Nanobody variants against a DUF695 protein

The starting design is a nanobody that sits across helices, strands and loops of its target, a DUF695 domain-containing protein from Arcobacteraceae.

Target sequence: MVNLDEHWKLKETKNINQMLRVREYLEPMQIISNKNLVVIIHKFHVADDIMFPDASCLAFFASFEQNHLKQLENEKKLLLVAVDIFEGEMKFYIYCDDTKQCIHDCISYLKSNPLYSIDFEIYNHDDFKTYKKLLLI

Starting nanobody: EVQLVESGGGLVQPGGSLTLSCAASGSIDSFVLLAWYRQAPGKKRELVAGILYGIFPFYMDSVKGRFTISRDNAKNSVYLQMNSLRAEDTAVYYCAAVDGSDPNGVYWGQGTLVTVSS

Predicted complex (target, then binder):
């Protein structure tokens, strides 16, 4: 089930076709660790003015979020704090202690469909700065 | 597996209205996306409107202000209210649903034909 209420908010942005979800509460123990940011990016083909991923792409990445990332978070290996769909890109904002291990753990699911290209951006010692900016939107 | 069945298509004059319905064989509460697509002859299937996470409706530019997507979870149904119809809205309309619990969880209906013609 996708739940937008308790700890997640769909942000109203100035960009009409931006679909940004941000986690509004993190436990204090989560914040004192997990200081590095990994942004996972999938660029999808856009054939219309909505700039939205096709249904198969959405199913694959929604399952990544709801099943794989949720399990990794329950195991305290990472924190997913935001998901952004905007201008032909789907971005997952993930905080962790060990960026190489985090990427490896995410690839274990993502490689099951190698037709979806994946890029990674790594921001060591982001210290939740990016997350705080996303919260203020 | 969830099955989707569209209804409500037909022949209508320009400026007229139609309501399309999509009945699901099971609960739609947990779907990440509930959407309407359309395909005109000789063209690619295109996304018309959708509801993301059960809350966020969105529309292609050419239908904004004329079409309204809605859902009724008690009836496991999705609707597309189409007003001020134009000839270019002529297409087969397909209901689609995405179940985020399954990486291959995409379900399509059979389609319902809408013809806008004087």
């Amino acid at each position: 089930m996708v739940n937008l209420d308790e700890h997640w908010k769909l942000k109203e942005t100035k960009n009409i076709n931006q679909m940004l979800r941000v986690r509004e509460y993190l436990e204090p123990m989560q914040i004192i660790s997990n200081k590095n940011l990994v942004v996972i990016i999938h660029k999808f083909h856009v054939a219309d003015d909505i700039m939205f991923p096709d249904a198969s792409c959405l199913a694959f990445f929604a399952s990544f979020e709801q099943n794989h990332l949720k399990q990794l978070e329950n195991e305290k290996k990472l924190l997913l704090v935001a998901v952004d769909i905007f201008e032909g890109e789907m971005k997952f904002y993930i905080y962790c202690d060990d960026t190489k291990q985090c990427i490896h753990d995410c690839i274990s699911y993502l490689k099951s469909n190698p037709l979806y290209s994946i890029d990674f951006e790594i921001y060591n010692h982001d210290d939740f700065k990016t997350y705080k900016k996303l919260l203020l939107i | 597996e969830v099955q989707l069945v569209e209804s409500g298509g037909g022949l209508v004059q320009p400026g007229g209205s139609l309501t399309l319905s999509c009945a699901a064989s099971g609960s739609i509460d947990s779907f990440v996306l509930l959407a309407w697509y359309r395909q005109a002859p000789g063209k690619k299937r295109e996304l018309v409107a959708g509801i993301l996470y059960g809350i966020f409706p969105f529309y292609m530019d050419s239908v904004k202000g004329r079409f309204t997507i809605s859902r009724d979870n008690a009836k496991n149904s999705v609707y597309l209210q189409m007003n001020s119809l134009r000839a270019e809205d002529t297409a087969v309309y397909y209901c689609a649903a995405v179940d985020g619990s399954d990486p291959n969880g995409v379900y399509w209906g059979q389609g319902t034909l809408v013809t806008v013609s004087s």

All structures and effects on binding described here are computed predictions, not laboratory measurements. Numbering is sequential along each chain, and residues belong to the nanobody unless marked as the target's.

CDR1 rests on target F52, L58 and A62, while CDR2 covers a patch including target L10, M19, R21 and F52. CDR3 follows the helical stretch from target A55 to N67, and the framework meets the loop around target I50. This design is the first lead.

Mutant 1. What do V32→A, F58→E and G100→Y do together? Result: Binding becomes far less likely, by the model. In the lead, V32 touches target L58 and A62, F58 lies against target M19, I50 and F52, and G100 shares a backbone hydrogen bond with target S63. The mutant cannot be placed reliably, and no single change can be blamed.

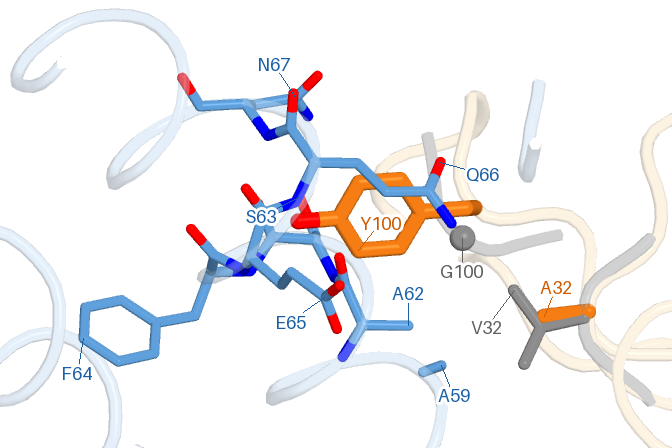
G100→Y and V32→A laid onto the earlier design's pose near target A62 and S63, with old side chains gray, new ones orange and target residues blue. Each close-up shows one of several predicted models, with close polar atoms joined by dashes; the text follows the consensus of the predictions, so the two can differ.

Mutant 2. How does F58→S fare? Result: The modelled interaction gets weaker. Serine still reaches target F52 but loses target M19 and I50. Contacts gained elsewhere do not compensate, suggesting that this patch needs a large hydrophobic side chain.

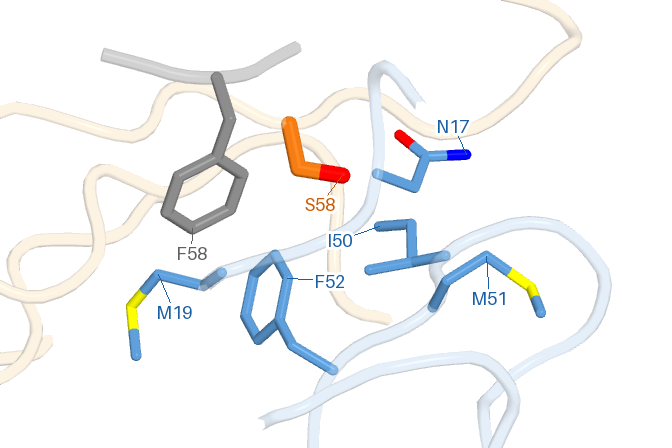
F58→S beside target M19, I50 and F52.

Mutant 3. What about V32→I, Y59→L and G100→A? Result: The modelled interface deteriorates sharply. Before the changes, V32 and G100 sit against the target's helical stretch and Y59 grazes target I50. Afterwards no dependable pose emerges, so the cause stays unresolved.

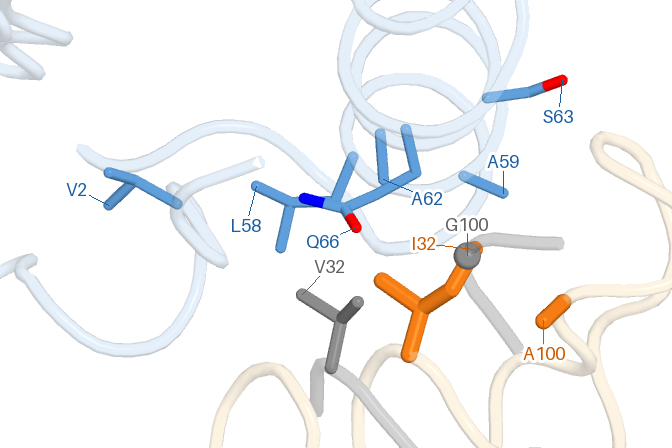
V32→I and G100→A near target L58, A62 and S63.

Mutant 4. Does S30→G in CDR1 matter? Result: The modelled interaction gets stronger, and this mutant becomes the current lead. Serine only brushes target V2, and glycine only brushes target M1 and V2, so the contacts do not explain the gain.

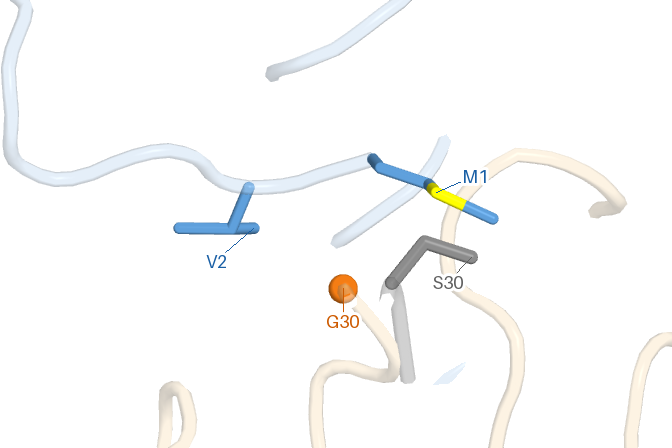
S30→G next to target M1 and V2.

Mutant 5. What follows from Y53→D? Result: The mutant is much less likely to bind, by the model. Tyrosine leans on target V2 and R21 and hydrogen-bonds to that arginine, whereas aspartate scarcely reaches either. A complementary charge apparently cannot replace the ring's reach and surface.

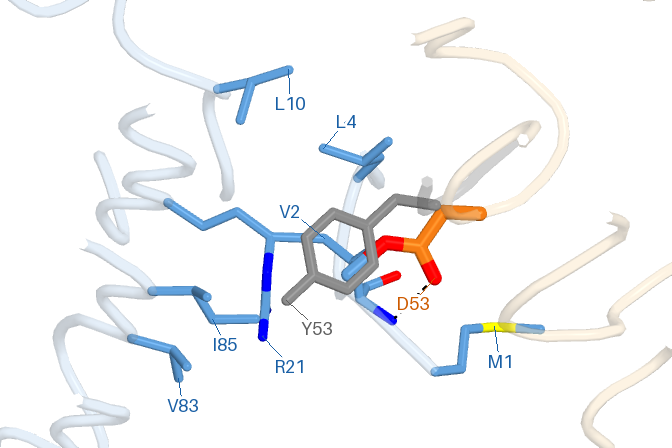
Y53→D with target V2, L4 and R21.

Mutant 6. How does CDR3 respond to P103→L? Result: The modelled interaction gets far weaker. Proline nestles against target F60 and S63, while the leucine mutant has no trustworthy pose. Proline's compact ring may both fit this spot and hold the loop in shape.

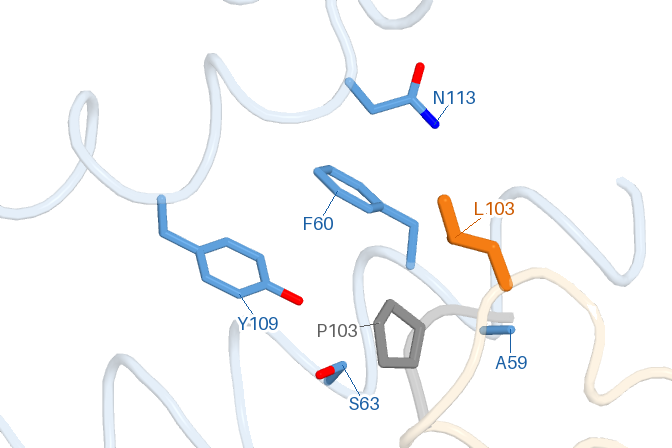
P103→L near target F60, S63 and Y109.

Mutant 7. What does L52→F do? Result: The modelled interface improves, and the change joins G30 in the current lead. Phenylalanine keeps leucine's contacts with target M19 and F52 and adds target L10 and I85, although Y53 leaves target V2. The larger ring probably fills this hydrophobic patch more completely.

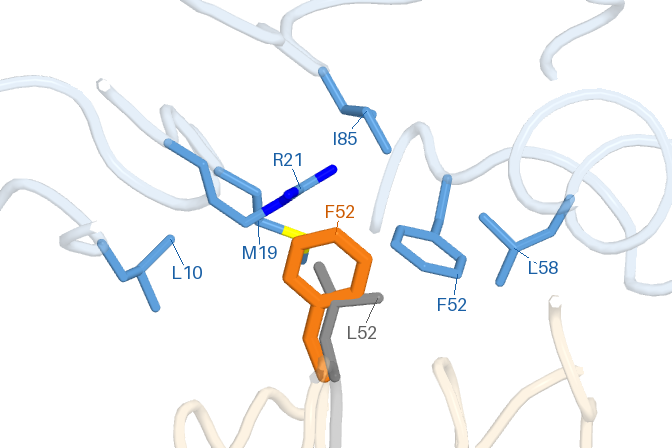
L52→F among target L10, M19, F52 and I85.

Mutant 8. And P57→L, further along CDR2? Result: The modelled interaction stays about the same, and the lead is kept. Neither residue makes lasting contact with the target, which may explain the tolerance. S101 loses a backbone hydrogen bond to target Q66 at no evident cost.

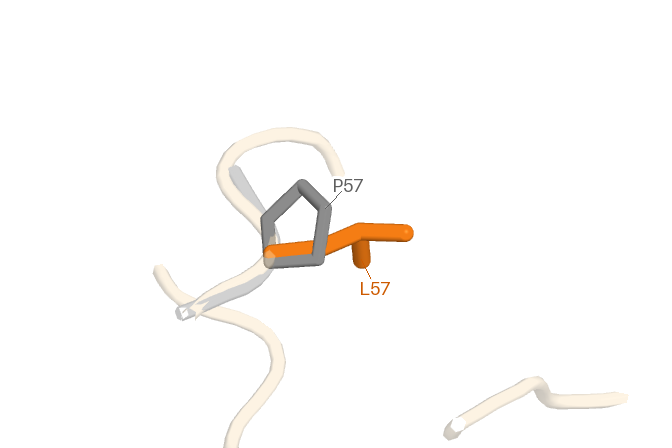
P57→L, with no target residue close enough to draw.

Mutant 9. What happens with G105→L? Result: By the model, binding is far less likely. Both residues merely skim target A59. Elsewhere, contacts form with target A55, but L33 and L47 lose target F52, and the nanobody's F52 loses target L10. Replacing a flexible glycine may alter how the whole nanobody seats itself.

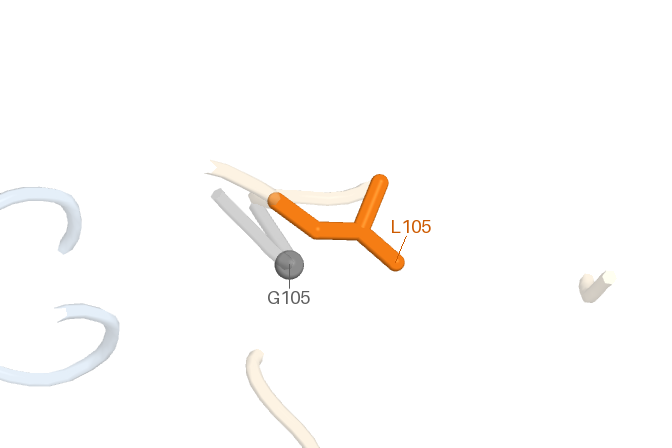
G105→L, with no target residue near enough to show.

Mutant 10. How does F58→H compare? Result: The modelled interface deteriorates. Like serine, histidine keeps target F52 but gives up target M19 and I50, and L47 loses its hold on target I50 and F52. A smaller, more polar ring seems a poor match for this greasy surface.

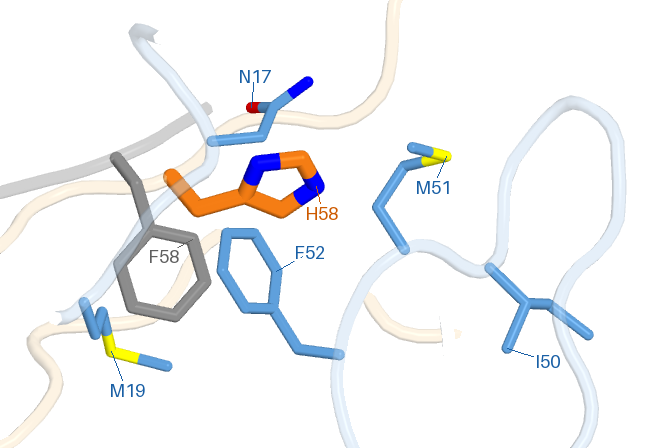
F58→H beside target M19, I50 and F52.

Mutant 11. What comes of combining V32→F, Y53→Q and P103→H? Result: The modelled interaction gets much weaker. Position 32 trades target L58 for target R21 and Q66, position 53 loses its hydrogen bond to target R21, and H103 holds target F60 but not target S63. The whole pose shifts, pulling L33 off target F52 and L58, and the changes' separate effects cannot be told apart.

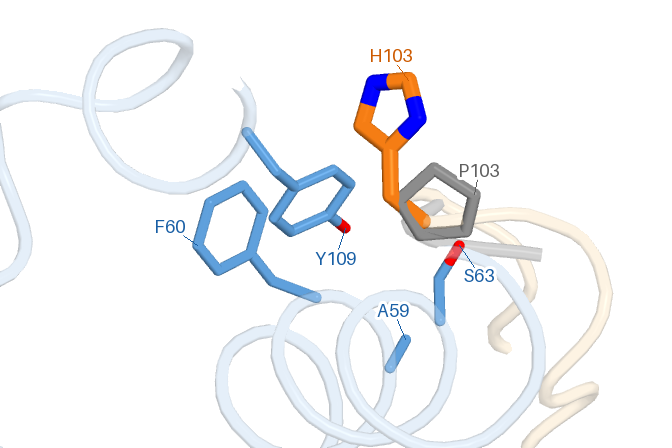
P103→H near target F60, S63 and Y109.

Mutant 12. Does V106→L make a difference? Result: The modelled interface deteriorates greatly. Leucine keeps valine's contact with target A55 and adds target S56, while E46 ends up near the similarly charged target D48. That repulsion may contribute, but the contacts hardly explain so large a drop.

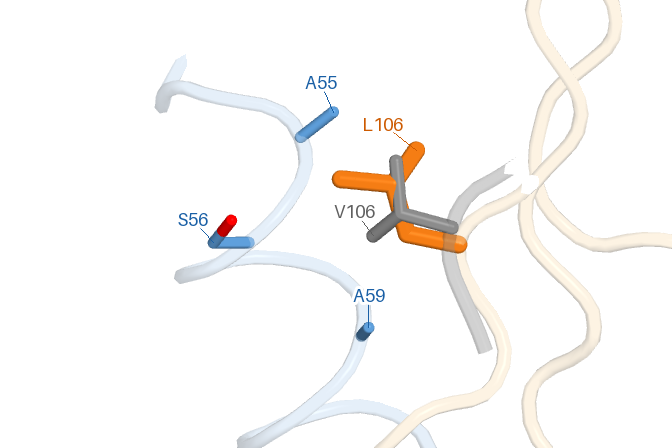
V106→L with target A55, S56 and A59.

Mutant 13. What does Y59→L do alone? Result: The nanobody is less likely to bind, by the model. Tyrosine's faint contact with target I50 disappears, L47 and F58 lose that residue too, and D61 loses its backbone hydrogen bond to target D49. Y59 may therefore support its neighbours against this target loop.

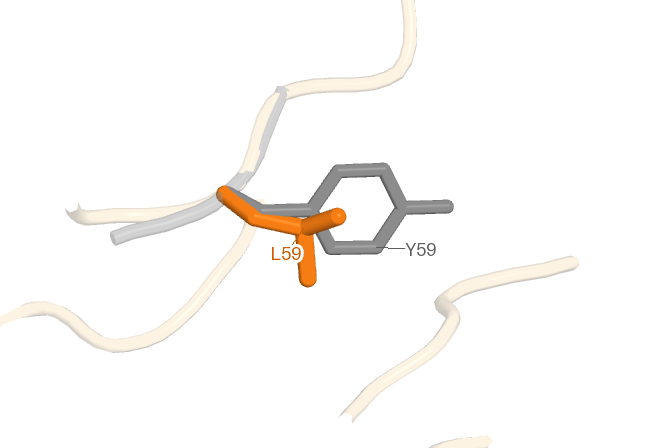
Y59→L, with no target residue within drawing range.

Mutant 14. How do F52→Y, Y53→I and S101→P fare together? Result: The modelled interaction weakens drastically. In the lead, F52 covers the patch around target M19, Y53 hydrogen-bonds to target R21, and S101 makes backbone hydrogen bonds to target Q66 and N67. With no credible pose for the mutant, it is unclear which change does the damage.

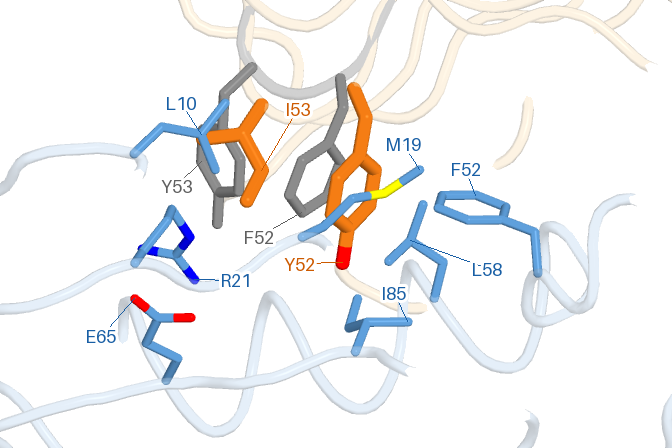
F52→Y and Y53→I laid onto the earlier design's pose near target M19, R21 and I85.

Mutant 15. What is the effect of P103→G? Result: Binding becomes less likely, by the model. Proline's snug fit against target F60 and S63 gives way to glancing contacts with these and nearby residues. Glycine probably offers too little surface and too much flexibility.

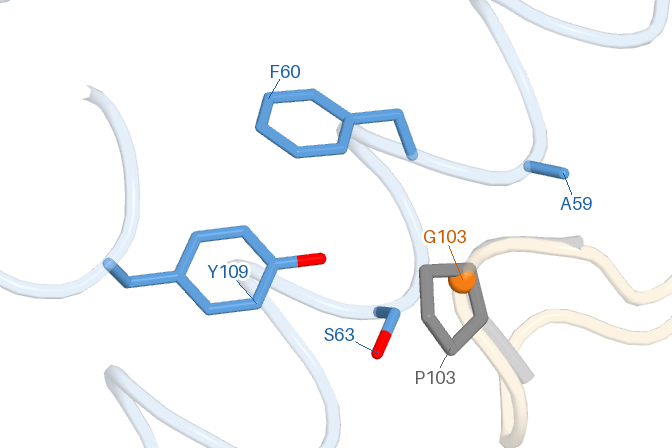
P103→G near target A59, F60, S63 and Y109.

Mutant 16. What about S101→D? Result: The modelled interaction gets weaker. Aspartate keeps the backbone hydrogen bond to target N67 and still bonds to target Q66, though no longer through the backbone. P103 even gains a backbone bond with target F60, so the contacts leave the decline unexplained.

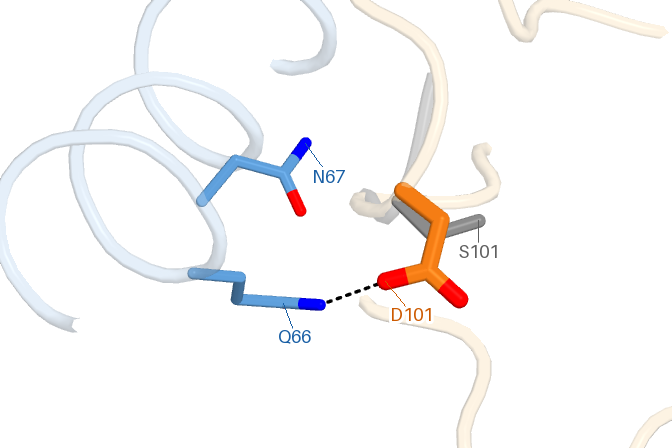
S101→D beside target Q66 and N67.

Mutant 17. What do F52→Y, I55→R and P57→L do together? Result: The modelled interface improves, and all three changes enter the current lead. Y52 retains target L10, M19, F52 and I85, and adds packing and a hydrogen bond with target R21. Y53 switches its hydrogen bond from that arginine to target Q66, and F56 gains target N17 and Q18. R55 touches target L10 as isoleucine does, while L57, neutral alone, makes no steady contact. The new hydroxyl is a plausible contributor, but no mutant isolates it.

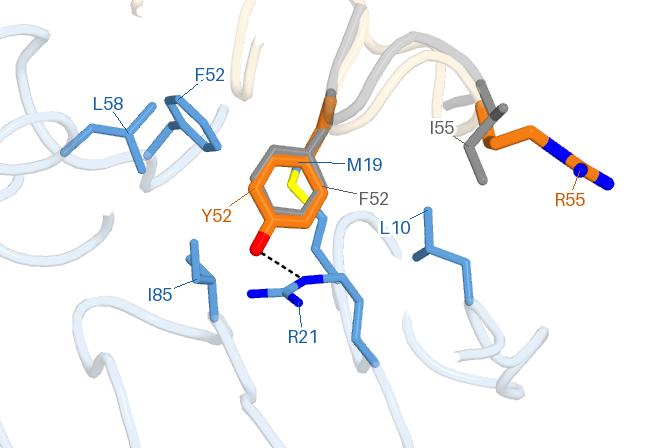
F52→Y and I55→R among target L10, M19, R21 and I85.

The best design overall is mutant 17, which differs from the start by S30→G, L52→Y, I55→R and P57→L. By the model, it is far more likely to bind than the starting design, and its interface is predicted with confidence.

Final nanobody: EVQLVESGGGLVQPGGSLTLSCAASGSIDGFVLLAWYRQAPGKKRELVAGIYYGRFLFYMDSVKGRFTISRDNAKNSVYLQMNSLRAEDTAVYYCAAVDGSDPNGVYWGQGTLVTVSS

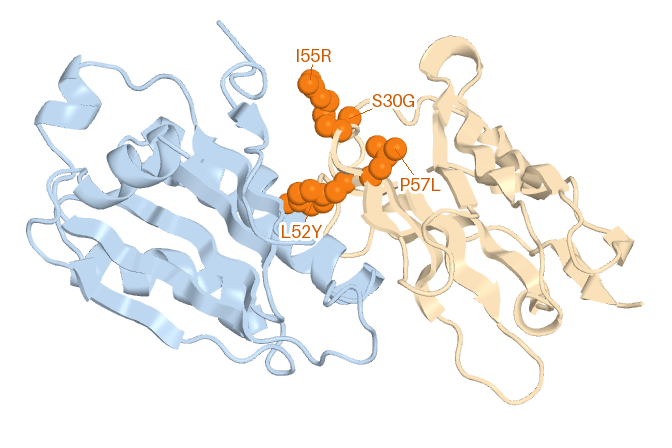
The whole final complex, with the target pale blue, the nanobody pale orange and side chains that differ from the start as orange spheres.

For this target, the predictions favor an aromatic CDR2: phenylalanine or tyrosine at 52 over target L10, M19, F52 and I85, tyrosine at 53 against target R21, and phenylalanine at 58 across target M19, I50 and F52. Hydrophobic V32, L33, L47, F56 and V98 extend this surface, with Y59 apparently supporting it. Along the target's helical stretch, the favored CDR3 has backbone hydrogen bonds from G100 and S101, proline at 103 and valine at 106. Glycine is preferred to serine at 30, and position 57 accepts proline or leucine.

The predictions argue against smaller polar residues at 58, aspartate at 53 or 101, glycine at 103, and leucine at 59, 103, 105 or 106, even where a replacement adds a contact.